The target is non-specific lipid transfer protein GPI-anchored 29 from Arabidopsis thaliana.

Target sequence: ASDCDTLVITLFPCLPFISIGGTADTPTASCCSSLKNILDTKPICLCEGLKKAPLGIKLNVTKSATLPVACKLNAPPVSACDSLPPASPPTANGQAPVWGSGWAPAPSPS

Starting minibinder sequence: NPLVPGVSPEFAKHMARGLIREVRRLKRLGPPRFSPEDIRDARIAIQLLPLVAQVFRANGLDSTPLYRRAVRARRIAKRLLRRAQ

Here is the predicted structure of the unmutated complex.
Amino acid sequence: ASDCDTLVITLFPCLPFISIGGTADTPTASCCSSLKNILDTKPICLCEGLKKAPLGIKLNVTKSATLPVACKLNAPPVSACDSLPPASPPTANGQAPVWGSGWAPAPSPS
Amino acid sequence: NPLVPGVSPEFAKHMARGLIREVRRLKRLGPPRFSPEDIRDARIAIQLLPLVAQVFRANGLDSTPLYRRAVRARRIAKRLLRRAQ
Repeated sequence: ASDCDTLVITLFPCLPFISIGGTADTPTASCCSSLKNILDTKPICLCEGLKKAPLGIKLNVTKSATLPVACKLNAPPVSACDSLPPASPPTANGQAPVWGSGWAPAPSPS
Repeated sequence: NPLVPGVSPEFAKHMARGLIREVRRLKRLGPPRFSPEDIRDARIAIQLLPLVAQVFRANGLDSTPLYRRAVRARRIAKRLLRRAQ
């Protein structure tokens, strides 16, 4: 078991906001506190938890991507987790930031 | 901070049904066929089902058949994980 599984479980209160079939329009205080703790502790775990939700849980991509903003927290966009494999976005040398610096909506369906 | 109770009983019922279904899938599959993802799913189910059950208890739903199924599903998931390891 990894430390990420334990941290990701603390996002349980976020599921009414971010899950398909959830009915919450805003995240709860409990959700936002857990998100802050993950961001302060091991932020990569947010990507692991949201990128591949366990137990067949389906996440609303738009609400998941907006969760840090809805909690008024500064975090890379959740969509950046989908580009964790070596996206080398263009820079002057063809070198690219790894995380979120390109701020890339992902409008394309697969 | 009513944070875990801030999850509605209706959402907890939705979660319980989904979690029970996934534990049944793992049971049908059987531990010799578990992928690493199936093992992770069993571990997380063991941790998540008590949180769902807590929402049921906080809302007076702990005598319902769905609550009992959720409690049983956790026991099943624990047995499956032991057999997988």

Every structure and binding outcome here comes from a computed prediction of the interface, not from a measurement.

Round 1: What does aspartate in place of the binder's Glu37 do?

Prediction: Computed binding is essentially unchanged, so the starting design remains the reference, the best design so far. Both acids reach from helix 2 to form a salt bridge with target Lys52, which suggests that either length serves.

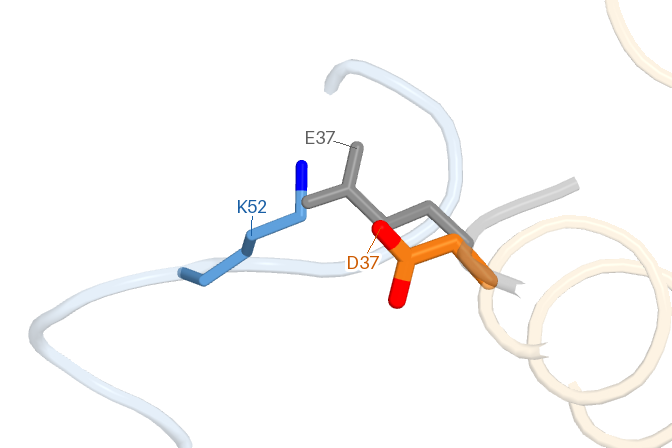
Aspartate in place of Glu37 near target Lys52, with the old side chain gray, the new one orange and the target residue blue. In every panel, a dashed line is a polar contact in that particular model; the description keeps to bonds found in a majority of the models.

Round 2: How does leucine fare in place of the binder's Asp41?

Prediction: The calculation strongly disfavors it, and the reference stays. Asp41, on helix 2, rests against target Leu55 and hydrogen-bonds to its backbone. A leucine side chain cannot make that bond, a plausible cause, although the model finds no reliable placement for this variant.

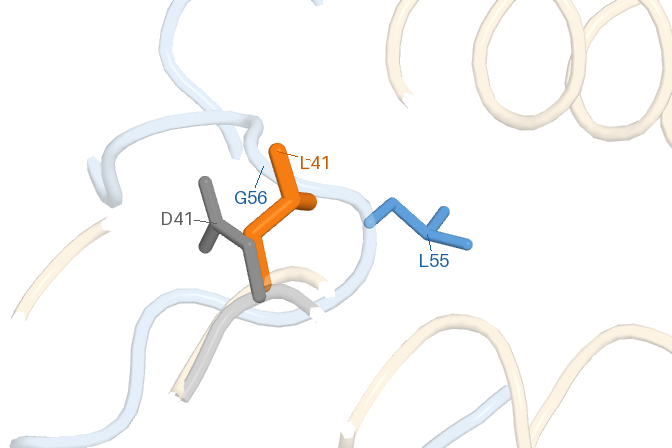
Leucine in place of Asp41 near target Leu55 and Gly56, with the old binder overlaid on the new pose.

Round 3: What follows from alanine in place of the binder's Leu51?

Prediction: The replacement is predicted to destabilize the complex greatly and is dropped. Leu51, on helix 2, lies against target Phe12. Alanine may be too short to cover that ring, but the new arrangement is too uncertain to tell.

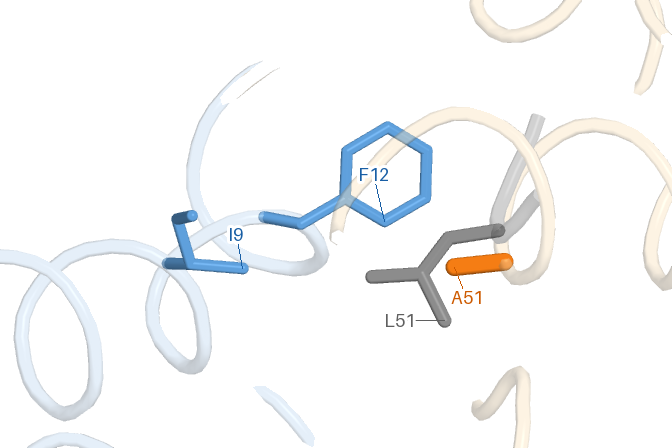
Alanine in place of Leu51, with target Ile9 and Phe12.

Round 4: What about phenylalanine in place of the binder's Met15?

Prediction: It is predicted to stabilize the complex, and this design becomes the reference. On helix 1, methionine touches target Phe12 and Leu15. Phenylalanine keeps both and reaches target Ile57, probably covering this nonpolar patch more fully. Elsewhere, the backbone of binder Pro2 gains a hydrogen bond to target Ser30.

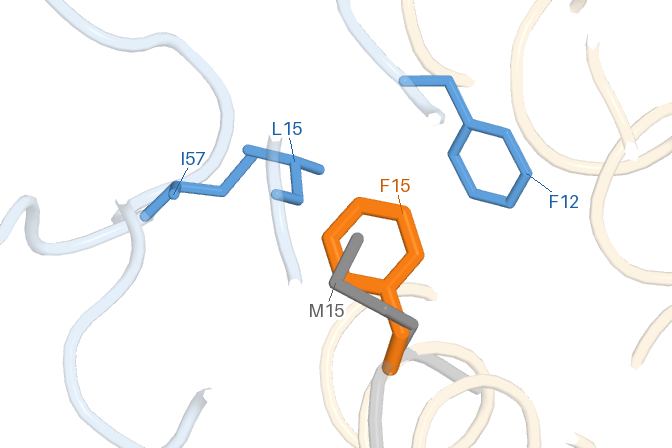
Phenylalanine in place of Met15, with target Phe12, Leu15 and Ile57.

Round 5: How does the complex respond to leucine in place of the binder's Val52?

Prediction: Modelled binding is reduced, so valine stays. Valine sits against target Phe12 from helix 2, whereas leucine only grazes it, and binder Val7 loses its contact with that ring too. The longer side chain apparently fits this spot less well.

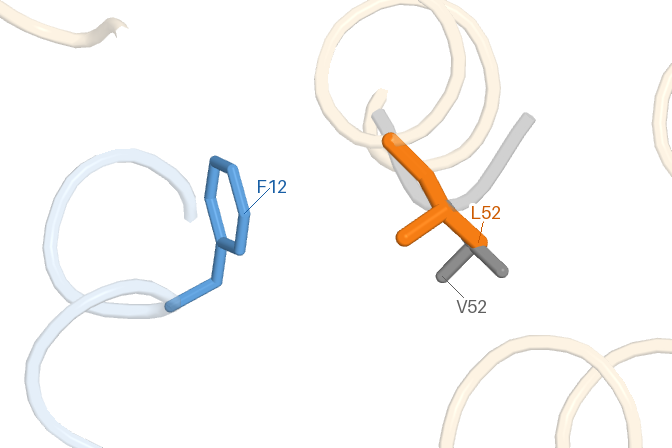
Leucine in place of Val52, beside target Phe12.

Round 6: With Phe15 now in the binder, what does leucine in place of its Asp41 do?

Prediction: Computed binding is again sharply reduced, and the reference holds. The side-chain hydrogen bond to the backbone of target Leu55 is no longer possible, and the binder's placement is once more unreliable. The new phenylalanine does not appear to compensate.

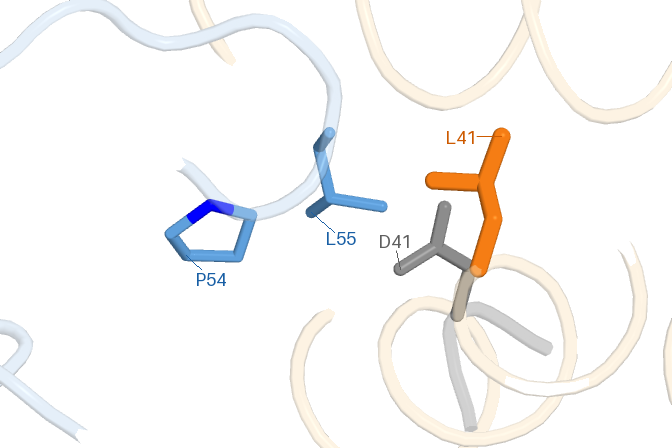
Leucine in place of Asp41, with target Pro54 and Leu55.

Round 7: What happens when the binder has histidine in place of Gly18 and glutamine in place of Glu22?

Prediction: The pair is strongly favored by the calculation, and both enter the reference. Gly18 has no steady contact, while histidine reaches from helix 1 to hydrogen-bond with the backbone of target Leu55. Gln22 leans on that leucine as glutamate does, and binder Leu19 loses touch with it. The added bond is a likely contributor, but this round cannot separate the replacements.

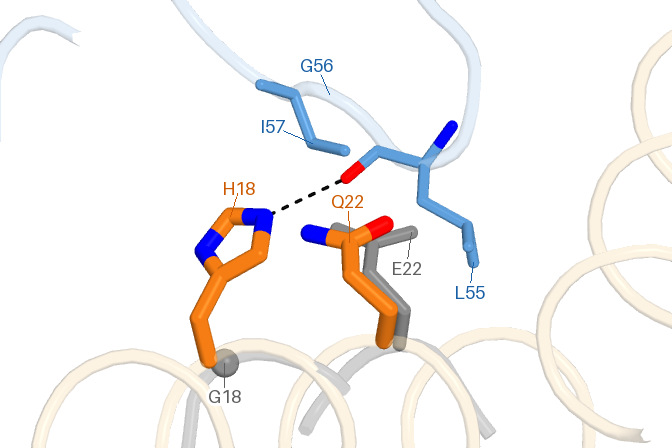
Histidine in place of Gly18 and glutamine in place of Glu22, with target Leu55, Gly56 and Ile57.

Round 8: What is the effect of alanine in place of the binder's Gln47?

Prediction: The calculation shows no real preference, and the reference is retained. Alanine still meets target Ile9 from helix 2, although binder Ile44 no longer does. Glutamine's amide seems to add little here.

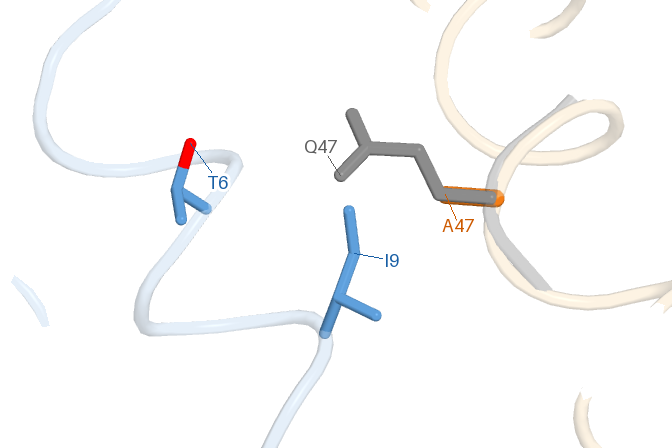
Alanine in place of Gln47, with target Thr6 and Ile9.

Round 9: How does histidine fare in place of the binder's Phe11?

Prediction: It is predicted to destabilize the complex severely and is set aside. Phe11, on helix 1, contacts target Leu15, Pro16 and Gly22, and histidine loses Gly22. Binder Arg40 also gives up its salt bridge to target Asp5 and its bond to the backbone of target Lys52, ending up near that lysine's like charge. A smaller, more polar ring probably suits this nonpolar patch poorly.

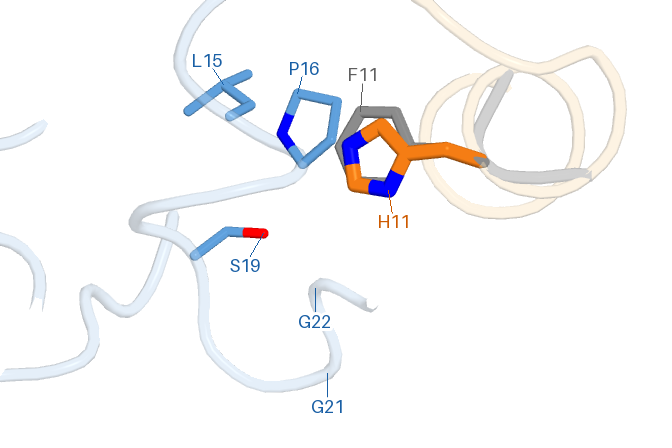
Histidine in place of Phe11, with target Leu15, Pro16, Ser19, Gly21 and Gly22.

Round 10: What about glycine in place of the binder's Gln47?

Prediction: Computed binding is slightly improved, making this the reference. Glutamine rests on target Ile9, whereas glycine hardly reaches it, and binder Ile44 loses its contact there as well. These contacts do not explain the small gain.

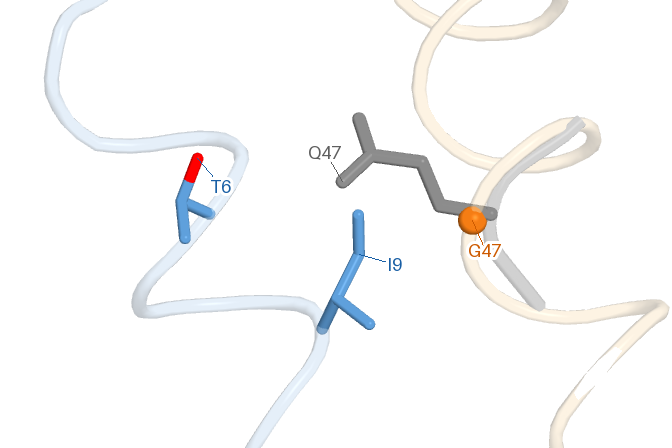
Glycine in place of Gln47, with target Thr6 and Ile9.

Round 11: What does methionine in place of the binder's Phe15 do at this stage?

Prediction: Modelled binding is about the same, and phenylalanine stays. Methionine keeps target Leu15 but loses Phe12 and Ile57. Meanwhile, binder Leu19 picks up target Leu55, and binder Ile44 picks up target Val8, which may compensate. The advantage seen in round 4 thus seems to depend on the surrounding sequence.

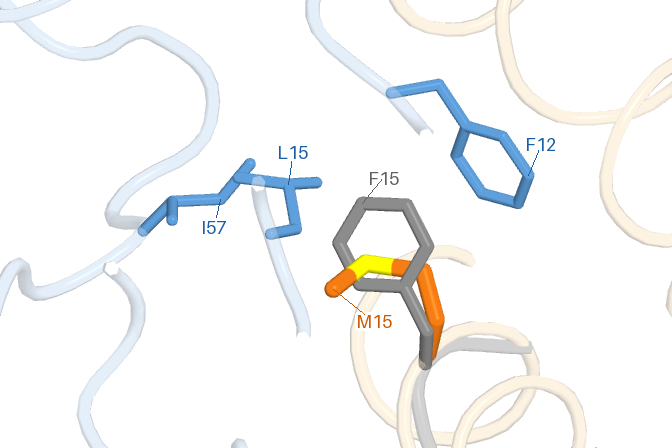
Methionine in place of Phe15, with target Phe12, Leu15 and Ile57.

Round 12: What follows from glycine in place of the binder's His18?

Prediction: The replacement is disfavored by the calculation, so histidine is kept. The hydrogen bond to the backbone of target Leu55 disappears, though binder Leu19 regains contact with that residue. Because binder Gln22 is still present, this comparison shows that histidine itself contributes, probably through that bond.

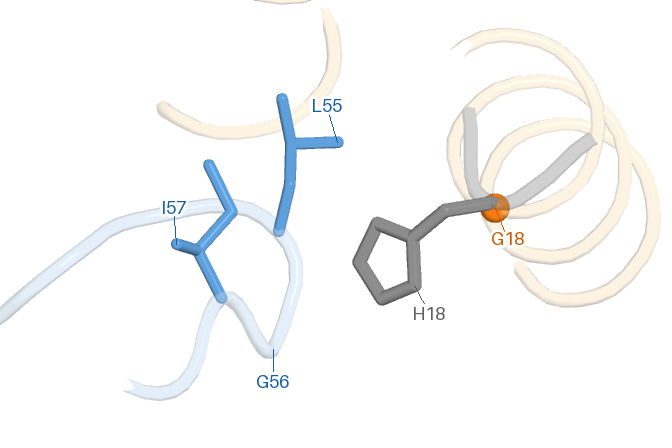
Glycine in place of His18, with target Leu55, Gly56 and Ile57.

Round 13: How does the binder fare with histidine in place of Pro5 and serine in place of Arg43?

Prediction: Computed binding hardly moves, and neither is adopted. Loop position 5 only skims the target with either residue. On helix 2, serine trades arginine's salt bridge with target Asp5 for a hydrogen bond, suggesting that a charge is optional at position 43.

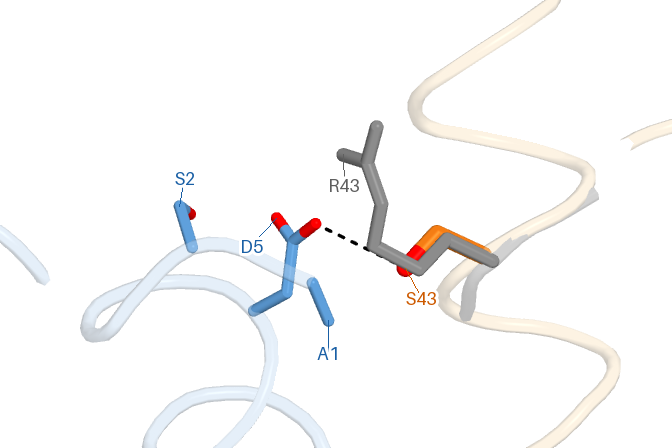
Serine in place of Arg43, with target Ala1, Ser2 and Asp5.

Round 14: What if the binder carries asparagine in place of Phe15 and tryptophan in place of His18?

Prediction: Together they are predicted to destabilize the complex greatly, and the reference stands. Asparagine only brushes target Phe12 and Leu15 and misses Ile57. Tryptophan preserves the bond to the backbone of target Leu55 and adds contact with Gly56. Lost nonpolar coverage at position 15 is a plausible cause, but neither replacement is tested alone.

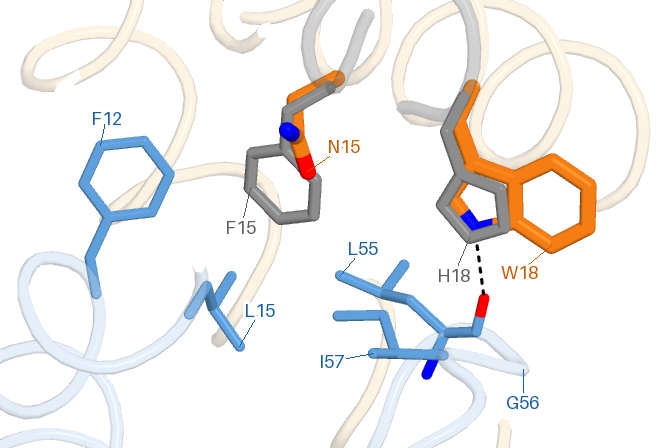
Asparagine in place of Phe15 and tryptophan in place of His18, with target Phe12, Leu15, Leu55, Gly56 and Ile57.

Round 15: What is the effect of histidine in place of the binder's Arg43?

Prediction: Modelled binding is practically unchanged, and arginine remains. Histidine forfeits the salt bridge to target Asp5 but settles against target Ala1 and hydrogen-bonds to its backbone. Either the bridge matters little or the new contacts offset its loss.

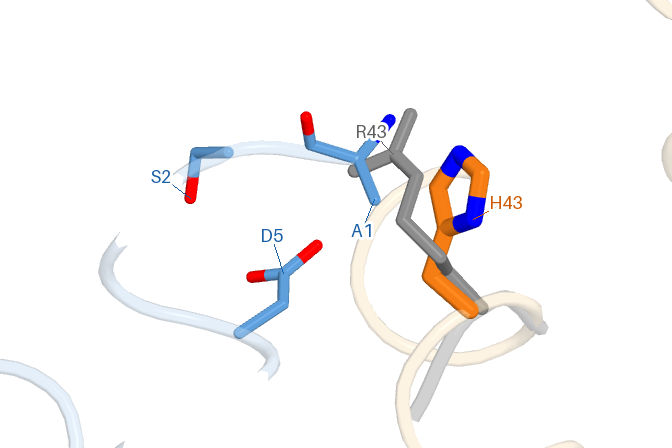
Histidine in place of Arg43, with target Ala1, Ser2 and Asp5.

Round 16: How does the complex respond to isoleucine in place of the binder's Asp41?

Prediction: The calculation heavily disfavors it, so aspartate stays. Isoleucine still touches target Leu55 but cannot bond to its backbone. Binder Arg40 also loses its hydrogen bonds to the backbone of target Glu48 and Lys52. Taken with the leucine results, this suggests that nonpolar contact cannot substitute for aspartate's polar anchoring.

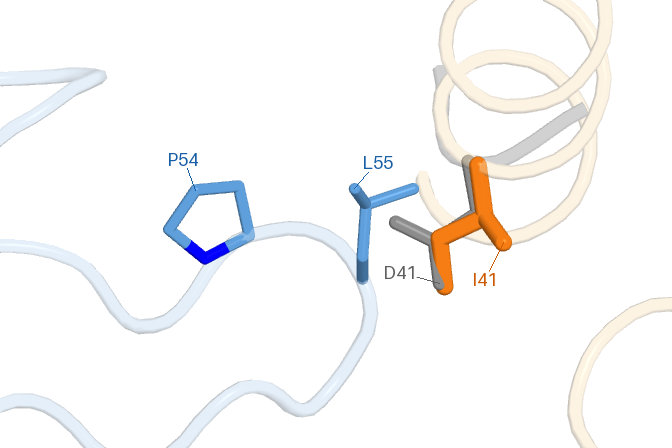
Isoleucine in place of Asp41, with target Pro54 and Leu55.

Round 17: What happens with tyrosine in place of both Arg40 and Arg43 of the binder?

Prediction: Computed binding is reduced, and both arginines are retained. Tyr40 lies against target Asp5 and Pro54, and Tyr43 against target Ala1 and Asp5. Helix 2 thereby loses its salt bridges to Asp5, along with Arg40's bonds to the target backbone. Since position 43 tolerates other residues, losing Arg40 may matter more, though the pair leaves this unresolved.

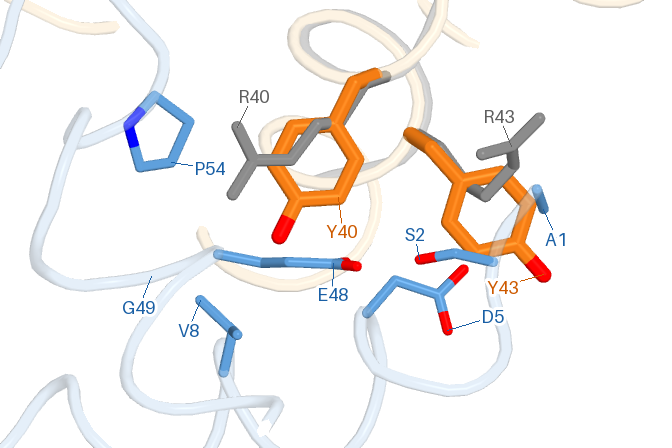
Tyrosine in place of Arg40 and Arg43, with target residues including Ala1, Asp5, Glu48 and Pro54.

The best design overall is the reference from round 10, whose predicted binding is greatly improved over the start. It carries phenylalanine in place of Met15, histidine in place of Gly18, glutamine in place of Glu22 and glycine in place of Gln47.

Final sequence: NPLVPGVSPEFAKHFARHLIRQVRRLKRLGPPRFSPEDIRDARIAIGLLPLVAQVFRANGLDSTPLYRRAVRARRIAKRLLRRAQ

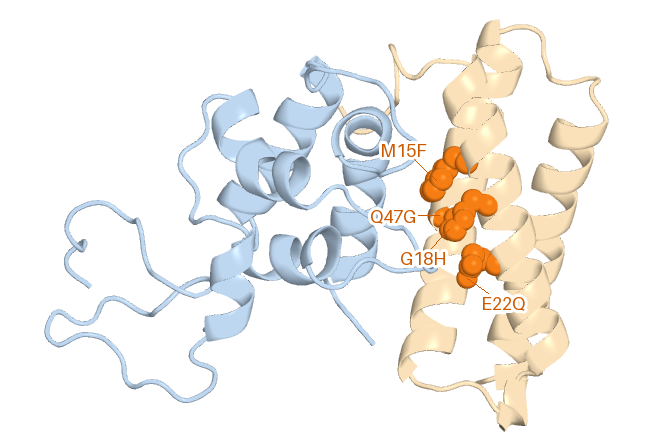
The final complex, with the target pale blue, the binder pale orange and side chains that differ from the start as orange spheres.

Against this target, the predictions favor nonpolar coverage of the patch around its Phe12, Leu15 and Pro16. On the binder, that means phenylalanine at position 11 and a large hydrophobic residue at 15, where phenylalanine matches or beats methionine. Binder Val7, Leu48, Leu51, Val52 and Val55 also gather around target Phe12, and fit appears to matter: both alanine at 51 and leucine at 52 are disfavored.

The predictions also favor polar side chains that bond to the target's backbone. Binder His18 and Asp41 both engage target Leu55 in this way, while binder Arg40 reaches the backbone of target Glu48 and Lys52 and pairs with Asp5. Binder positions 5, 37, 43 and 47 are more permissive, with a slight preference for glycine at 47. The calculations argue against leucine or isoleucine at 41, histidine at 11 and glycine at 18, and against pairing asparagine at 15 with tryptophan at 18 or placing tyrosine at both 40 and 43.